The target is FAD:protein FMN transferase from Eubacteriaceae.

Target sequence: MCPTINKDFFRELADGRIYVDYGPVSMVLSAMKNGVAQPSLCAAHAQAIPRILEEIAEARDQLCRYPGEIDGQGLWGLPLEMLETVRRVDEPTLTPMATVAGTVADGVADQLFKEDVDTVIVNNGGDIALRLRRGASIRMGILPNLAAGQITQTITLTEEDGIGGVCTSGLGGRSFTRGIANAVTVLSKRCMIADACATHLANTSYVACDGVITARAGDMQRESDIAELQVVTQVGVLSDGVRQKSLKQIEAEAVRQARMGNVAAVFADVGGTAMAWRPNEV

Starting binder: MKRGYDHFVFAYGAFFPKIEKNRKKYKKVMLEVYELESKTDTDDLTDEEAQEIFKKVKEIFKKY

Here is the predicted structure of the unmutated complex.
């Protein structure tokens, strides 16, 4: 098969993963069959990334609006899925662009999973799309933030778990958050769902208190999709009462999202206090 | 069960705030992290071995 591109924006790592550096994307592609890395398959599908980004960019005018302001005319493919995803989360201020990192990861992962592989891991800057066939498993170390000092959870995932995405939002994320959590990590059926829920749950972590400073999002970033909303710019030392109230707010919304089928598990850190939540746990 | 199915994945969460606005610097950090991982046999990695790798990852992040 002849290569179809003249200039590579990706390279093979020593373990057979493919690192991608294209525009805003810094991504790692991994595919395996019976424990053997498949770098050629990853490289072939890395070539889909520019088109995925172009499709999202072409729809940007609608995707940057609040869901109630979007009519959806002319949307199809991944942009339409982004809109449907945030509508299912049912939060008026959660724009489809909140799922963009997870959506790009899902798009690549779905194409790669059509190949003869049993494991696909597409890591878009910490937002991970995952695809497993029967008989395949991985262990995942959850590293919520740099301040945690260690891996806080190790979980085993198989095809039966139905997890296709693991995403994190919070103060340490790539975007500003409206909440005070250091990190909220969400496991969901798809990466775009996990991404939307991680953003939303991190926002629910907000508690007004001394040492929490907000600013208008439009003053913090050019062309913010939530320009008129307040985002958290600084969090000082949080009392135990504030940390617990914040975690209870996250848990309450996690319960609601899980009832809607959007969330399988949540791992949160507020002011150094950790929570792990699953549907069968209090 | 074969040991090759015990593949370990590091899920780095909210590690960005100090380099969020510097995309080039962030990309250099993450590439260095991924190169460290690629030199590590992640099959059959014990929890203790994973923690040792994470210590090295933290040192990379501290450079930025």
């Amino acid at each position: 098969m002849c290569p179809t591109i003249n200039k590579d924006f990706f390279r093979e790592l020593a373990d057979g993963r493919i690192y991608v550096d294209y525009g805003p994307v810094s991504m790692v592609l991994s595919a395996m069959k019976n424990g053997v890395a498949q770098p050629s398959l990853c490289a072939a599908h890395a070539q889909a990334i520019p088109r995925i980004l172009e499709e999202i960019a072409e729809a940007r005018d609608q995707l940057c609006r609040y869901p109630g302001e979007i009519d959806g005319q002319g949307l199809w493919g991944l942009p339409l899925e982004m809109l449907e995803t945030v509508r299912r989360v049912d939060e008026p201020t959660l724009t489809p662009m909140a799922t963009v990192a997870g959506t790009v990861a899902d798009g690549v992962a779905d194409q790669l999973f059509k190949e003869d592989v049993d494991t696909v891991i597409v890591n878009n800057g910490g937002d991970i799309a995952l695809r497993l066939r029967r008989g395949a498993s991985i262990r995942m170390g959850i590293l919520p933030n740099l301040a945690a000092g260690q891996i806080t959870q190790t979980i085993t995932l198989t095809e039966e778990d139905g997890i296709g995405g693991v995403c994190t939002s919070g103060l340490g994320g790539r975007s500003f958050t409206r909440g005070i959590a250091n990190a909220v990590t969400v496991l969901s059926k798809r990466c775009m769902i996990a991404d939307a829920c991680a953003t939303h749950l991190a926002n629910t972590s907000y508690v007004a208190c001394d040492g929490v400073i907000t600013a208008r999002a439009g003053d913090m970033q050019r062309e913010s999709d939530i320009a008129e909303l307040q985002v958290v710019t600084q969090v000082g030392v949080l009392s135990d009462g504030v940390r617990q109230k914040s975690l209870k707010q996250i848990e309450a919304e996690a319960v609601r999202q899980a009832r809607m089928g959007n969330v399988a598990a949540v791992f949160a850190d507020v002011g150094g206090t950790a929570m792990a939540w699953r549907p069968n746990e209090v | 069960m074969k040991r090759g199915y015990d593949h370990f994945v590091f899920a780095y969460g909210a590690f960005f705030p100090k380099i969020e606005k510097n995309r080039k610097k962030y990309k250099k950090v993450m590439l260095e992290v991924y190169e460290l991982e690629s030199k590590t046999d992640t099959d059959d990695l014990t929890d203790e071995e994973a923690q040792e790798i994470f210590k090295k990852v933290k040192e990379i992040f501290k450079k930025y």

Every structure and binding outcome here is a computer prediction rather than a measurement.

Problem: In the starting binder, our parent sequence, His7 touches the target's Met32 and pairs backbones with Arg139, while Ala14 meets target Pro144, Gly172 and Ala183. Is H7Y/A14K bad news for binding?

Solution: Yes, the prediction is bad news. Tyr7 moves to target Ile121 and Asn123, Lys14 makes little contact, and the binder's strand loses some hydrophobic packing. The larger side chains may unsettle the fit.

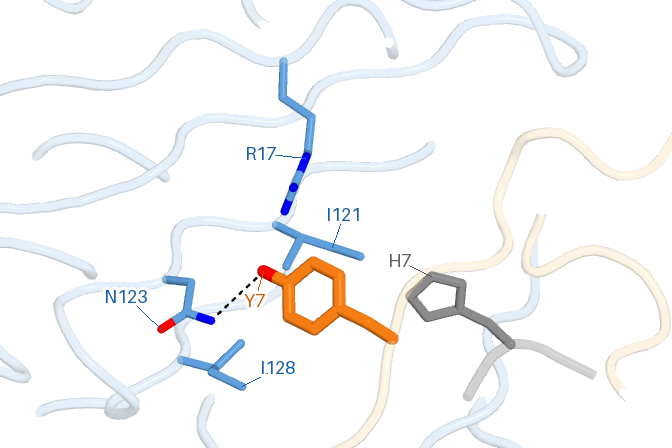
H7Y near target Arg17, Ile121 and Asn123, with the old side chain gray, the new one orange and target residues blue. Only one of the repeated predictions is pictured each time, with dashes for its possible hydrogen bonds; the discussion ignores those that don't recur across predictions.

Problem: Binder Asp6 and Glu37 form salt bridges with target Arg139 and Arg17, respectively. Is D6K/E37D a good idea or a bad one?

Solution: A bad idea; predicted binding drops. Asp37 keeps its bridge, but Lys6 finds no lasting partner and the binder shifts. A positive charge may be unwelcome near Arg139.

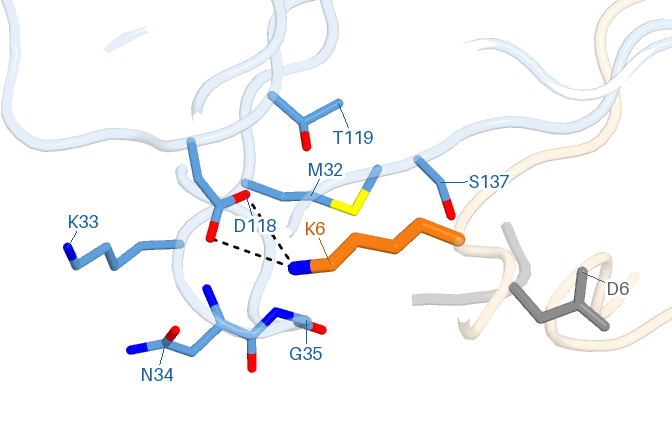
D6K, with target Met32, Lys33, Asn34 and Ser137.

Problem: Phe8, on the binder's strand, lies against target Arg139, Gly141 and Ile151. Binder Gln51 touches target Gln150 and hydrogen-bonds to Ile151's backbone. Would F8N/Q51V hurt how the binder sticks?

Solution: Yes, it is predicted to hurt. Asn8 loses touch with the target, and Val51 meets Ile151 without the hydrogen bond. Losing either the ring's broad surface or that bond could be responsible.

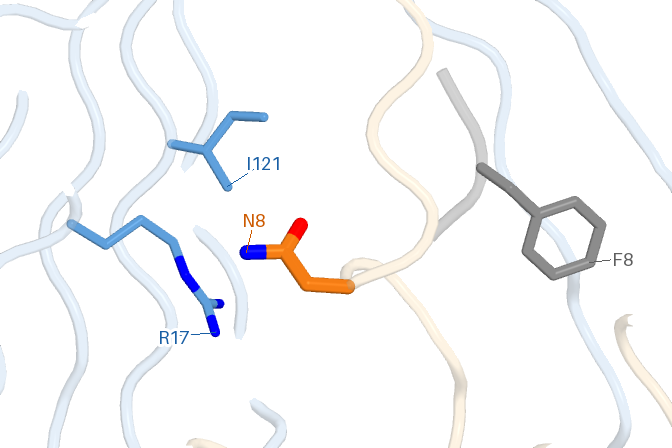
F8N, with target Arg17 and Ile121.

Problem: Binder Phe10 rests on target Leu143 and Ile151, Gly13 bonds to Leu143's backbone, and Glu37 pairs with Arg17. How does F10W/G13Y/E37Q change affinity?

Solution: The model lowers it sharply. The binder shifts, Trp10 keeps only Leu143, Tyr13 trades its backbone bond for contact with target Gly172, and neutral Gln37 loses the salt bridge. A ring may not fit where glycine sat, though no edit is tested alone.

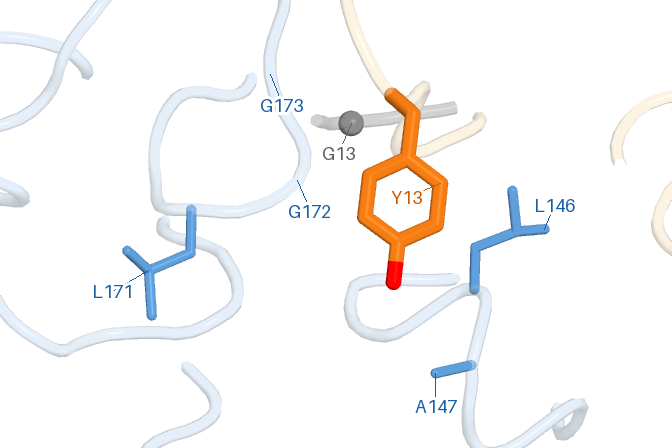
G13Y, with target Leu146, Leu171 and Gly172.

Problem: Binder Val9 touches target Ile138 and Met140. Phe15 covers target Leu143, Asn145 and Leu146 and bonds to Gly172's backbone, while Tyr34 meets Arg17, Tyr19 and Val28. Would V9T/F15L/Y34F help or hurt the interaction?

Solution: Hurt, the model says. Phe34 adds target Met27 and Asn123, but Thr9 loses Ile138 and Leu15 only grazes Leu146. Threonine's hydroxyl may suit that hydrophobic patch poorly.

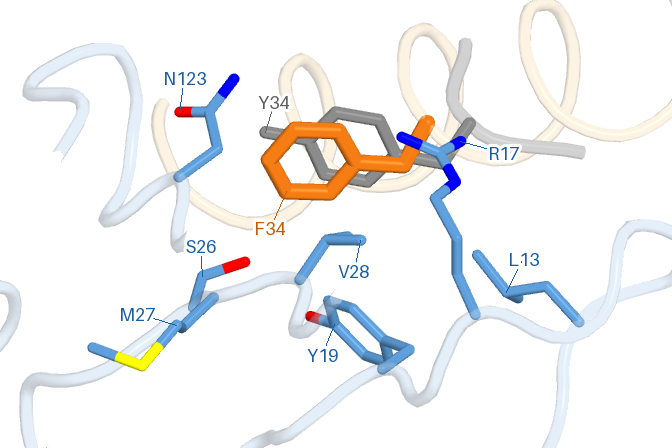
Y34F, with target Tyr19, Met27, Val28 and Asn123.

Problem: Binder Ala11 touches target Met140 and Ile142 and pairs backbones with Gly141 and Leu143. Binder Glu20 has no lasting partner. Is A11N/E20K bad news for binding?

Solution: No, it is predicted to be good news, and both edits enter the parent sequence. Asn11 keeps alanine's packing. Lys20 hydrogen-bonds to the backbone of target Gly170, Leu171, Gly173 and Ser175. Lysine can donate bonds to carbonyl oxygens where glutamate cannot, which may explain the gain.

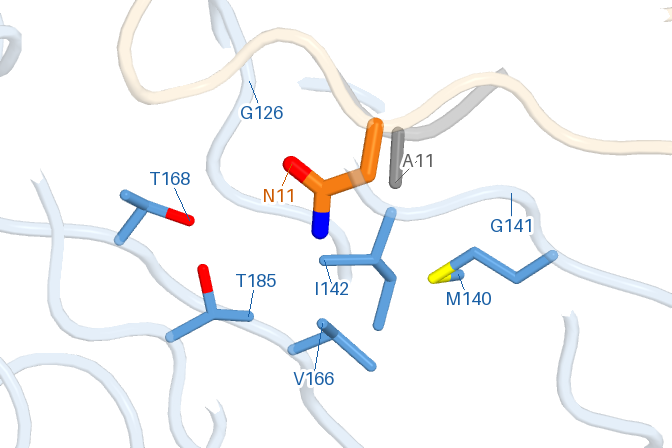
A11N, with target Met140, Gly141 and Ile142.

Problem: Binder Ala14 sits against target Gly172 and Ala183, Phe15 against Leu143, Asn145 and Leu146, and Phe61 against Leu146. Is A14K/F15W/F61Q a good idea or a bad one?

Solution: A bad idea; modelled binding falls. Lys14 gains a salt bridge with target Asp127, but Trp15 leaves Leu143, Gln61 hardly reaches Leu146, and binder Asn11 loses its bond to Gly141. The new bridge apparently cannot repay these losses.

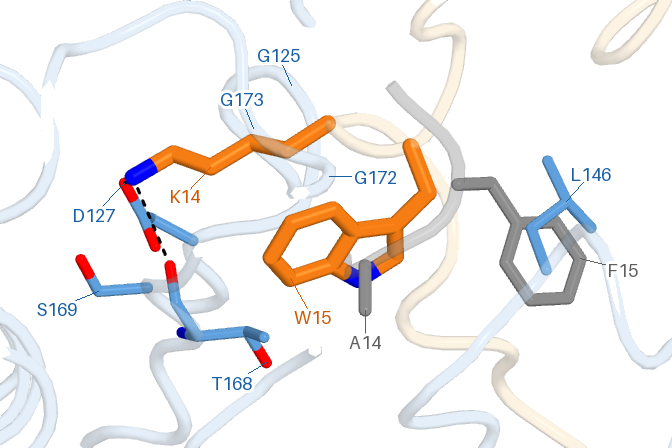
F15W and A14K, with target Asp127, Leu146, Thr168 and Gly172.

Problem: In the binder's first helix, Phe15 still covers target Leu143, Asn145 and Leu146, and Pro17 touches Gly172. Would F15L/P17L hurt how the binder sticks?

Solution: No, it is predicted to help, and both edits are kept. Leu15 holds the same patch. Leu17 spreads over target Ser169, Gly170 and Leu171 and bonds backbone to backbone with Gly173. Leucine has the backbone NH that proline lacks, and probably fits this loop better.

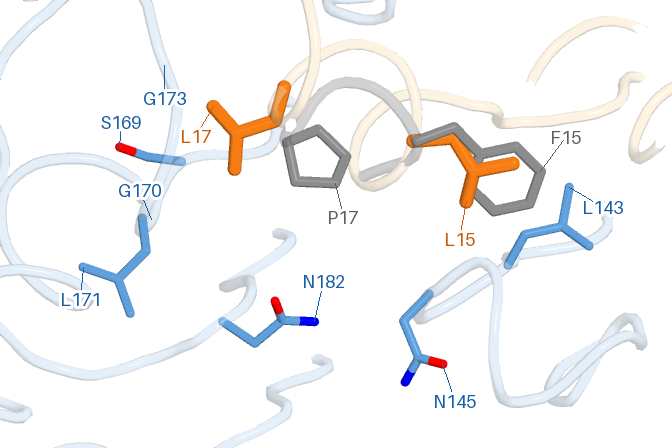
P17L and F15L, with target Leu143, Asn145, Leu171 and Gly173.

Problem: Binder Asp6 pairs with target Arg139, Tyr26 touches Ser26, and Thr42 makes no regular contact. How does D6S/Y26F/T42L change affinity?

Solution: The model raises it, so all three join the parent sequence. Phe26 adds target Gly125, Ser6 gives up the salt bridge, and Leu42 only brushes target Arg17. These contacts do not clearly explain the gain, but that bridge appears dispensable.

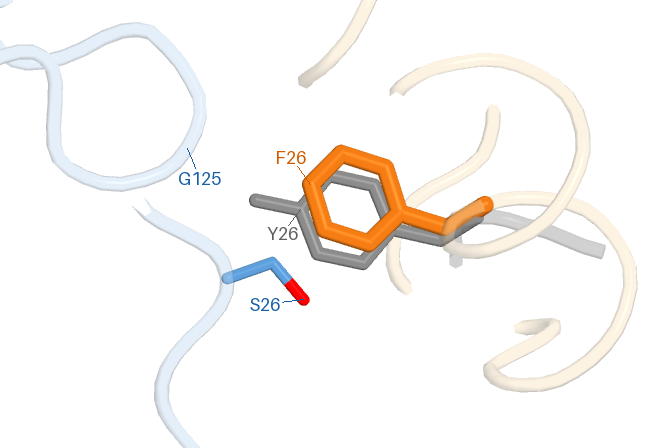
Y26F, with target Ser26 and Gly125.

Problem: Binder Lys18 hydrogen-bonds to the backbone of target Leu171 and Asn182, Lys27 forms a salt bridge with Asp21, and Ala50 grazes Ile151. Would K18P/K27Y/A50I help or hurt the interaction?

Solution: Hurt, by prediction. Tyr27 lies against target Tyr19 and Asp21 without the bridge, and Ile50 contributes little. Pro18 loses lysine's bonds, and neighboring Leu17 loses its bond to Gly173, so proline may disturb the grip on this loop.

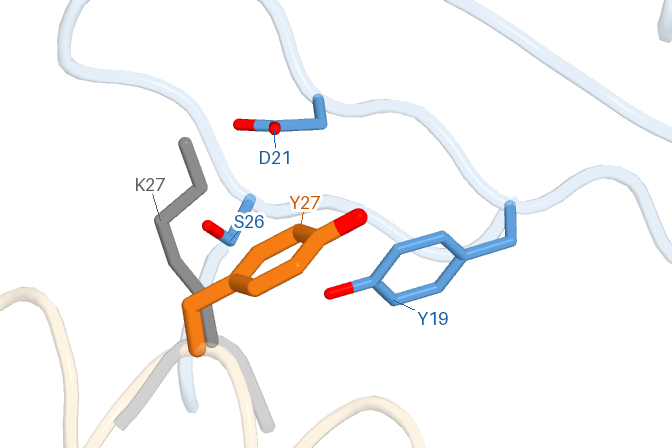
K27Y, with target Tyr19, Asp21 and Ser26.

Problem: Binder Tyr5 touches target Gly35, and Lys27 still pairs with Asp21. Is Y5Q/K27H bad news for binding?

Solution: Neither good nor bad in the model, so the parent sequence stands. Gln5 only skims target Ser137. His27 hydrogen-bonds to target Asp21 and Ser26, perhaps making up for the salt bridge.

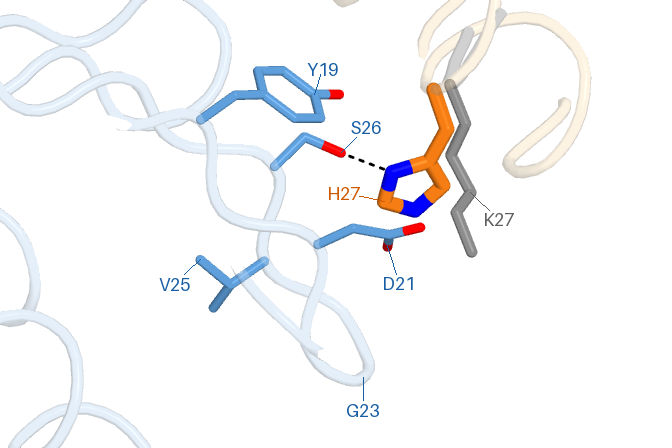
K27H, with target Tyr19, Asp21 and Ser26.

Problem: Binder Arg23 hydrogen-bonds to the backbone of target Gly23 and Pro24, and Lys58 lies along Leu146 and Gly149. Is R23L/K58R a good idea or a bad one?

Solution: Neither, really. Predicted binding holds steady, and the edits are dropped. Leu23 touches Pro24 without bonding, while Arg58 gains a bond to Leu146's backbone. Loss and gain may cancel.

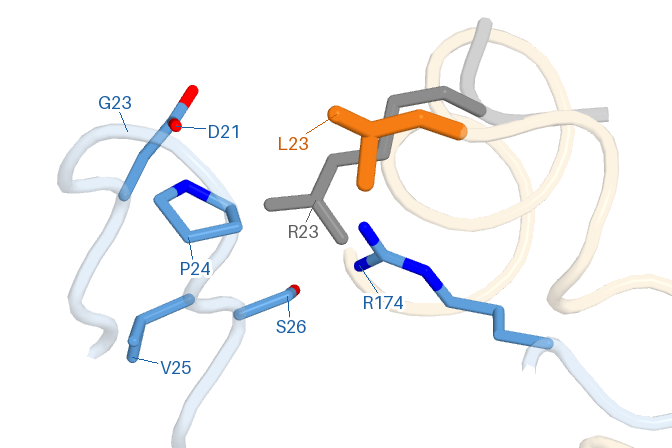
R23L, with target Gly23 and Pro24.

Problem: Binder Phe10 contacts target Leu143 and Ile151, and Leu31 contacts Arg11 and Tyr19. Would F10W/L31N hurt how the binder sticks?

Solution: No, little effect is predicted, and the parent sequence stays. Trp10 again keeps only Leu143, while Asn31 hydrogen-bonds to Arg11 and Tyr19. Tryptophan seems tolerable here, suggesting that the fourth step's large drop owed more to its other edits.

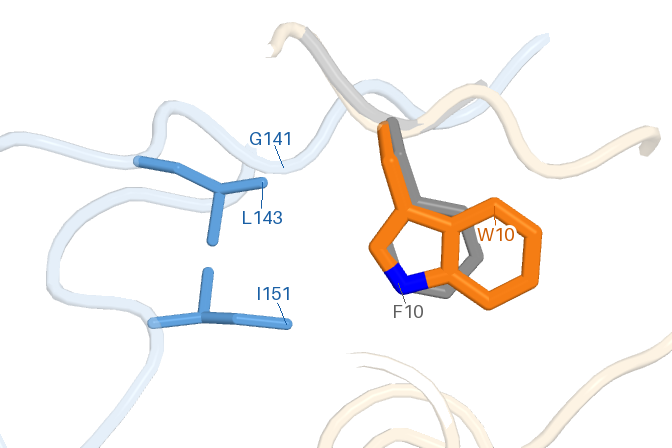
F10W, with target Gly141, Leu143 and Ile151.

Problem: Binder Arg3 sits near the like-charged target Arg139, and Leu17 lines the target loop from Ser169 to Gly173. How does R3K/L17P change affinity?

Solution: The model lowers it. Lys3 has no lasting contact, Pro17 hardly reaches the loop, and binder Lys18 and Lys20 lose hydrogen bonds to the target backbone. Together with the eighth step, this suggests that leucine helps anchor the whole segment.

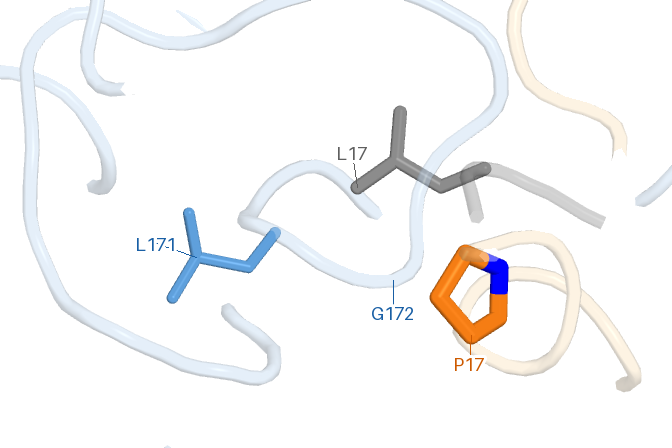
L17P, with target Leu171 and Gly172.

The best design is the parent sequence from the ninth step, carrying D6S/A11N/F15L/P17L/E20K/Y26F/T42L, and it is predicted to bind far better than the start.

Final binder: MKRGYSHFVFNYGALFLKIKKNRKKFKKVMLEVYELESKTDLDDLTDEEAQEIFKKVKEIFKKY

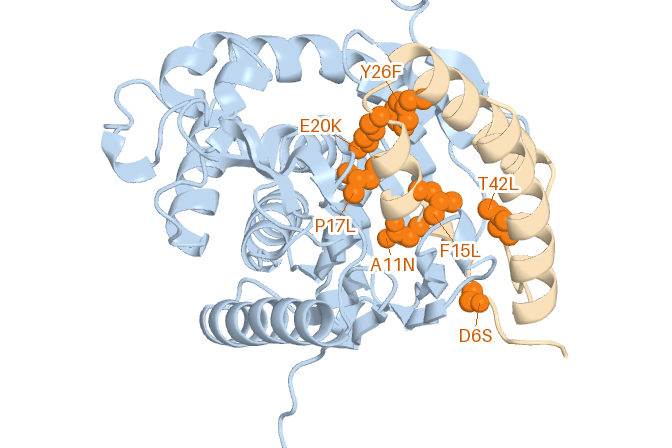
The final complex, with the target pale blue, the binder pale orange and the changed side chains as orange spheres.

The predictions favor a binder strand at positions 7 to 11 that pairs with the target backbone from Arg139 to Leu143, with hydrophobic side chains at 8, 9 and 10. Binder Leu15, Phe54 and Phe61 cover the patch around target Leu143 and Leu146. The target's glycine-rich loop seems to want leucine at binder position 17, with lysines at 18 and 20 to bond to backbone in and around it. Binder position 27 suits a polar partner for target Asp21, and position 37 an acid facing Arg17.

The predictions argue against bulk at binder positions 13 and 14, proline at 17 or 18, lysine at 6, and polar replacements at 8, 9 or 61. Each was tried alongside other edits, so these cautions remain inferences.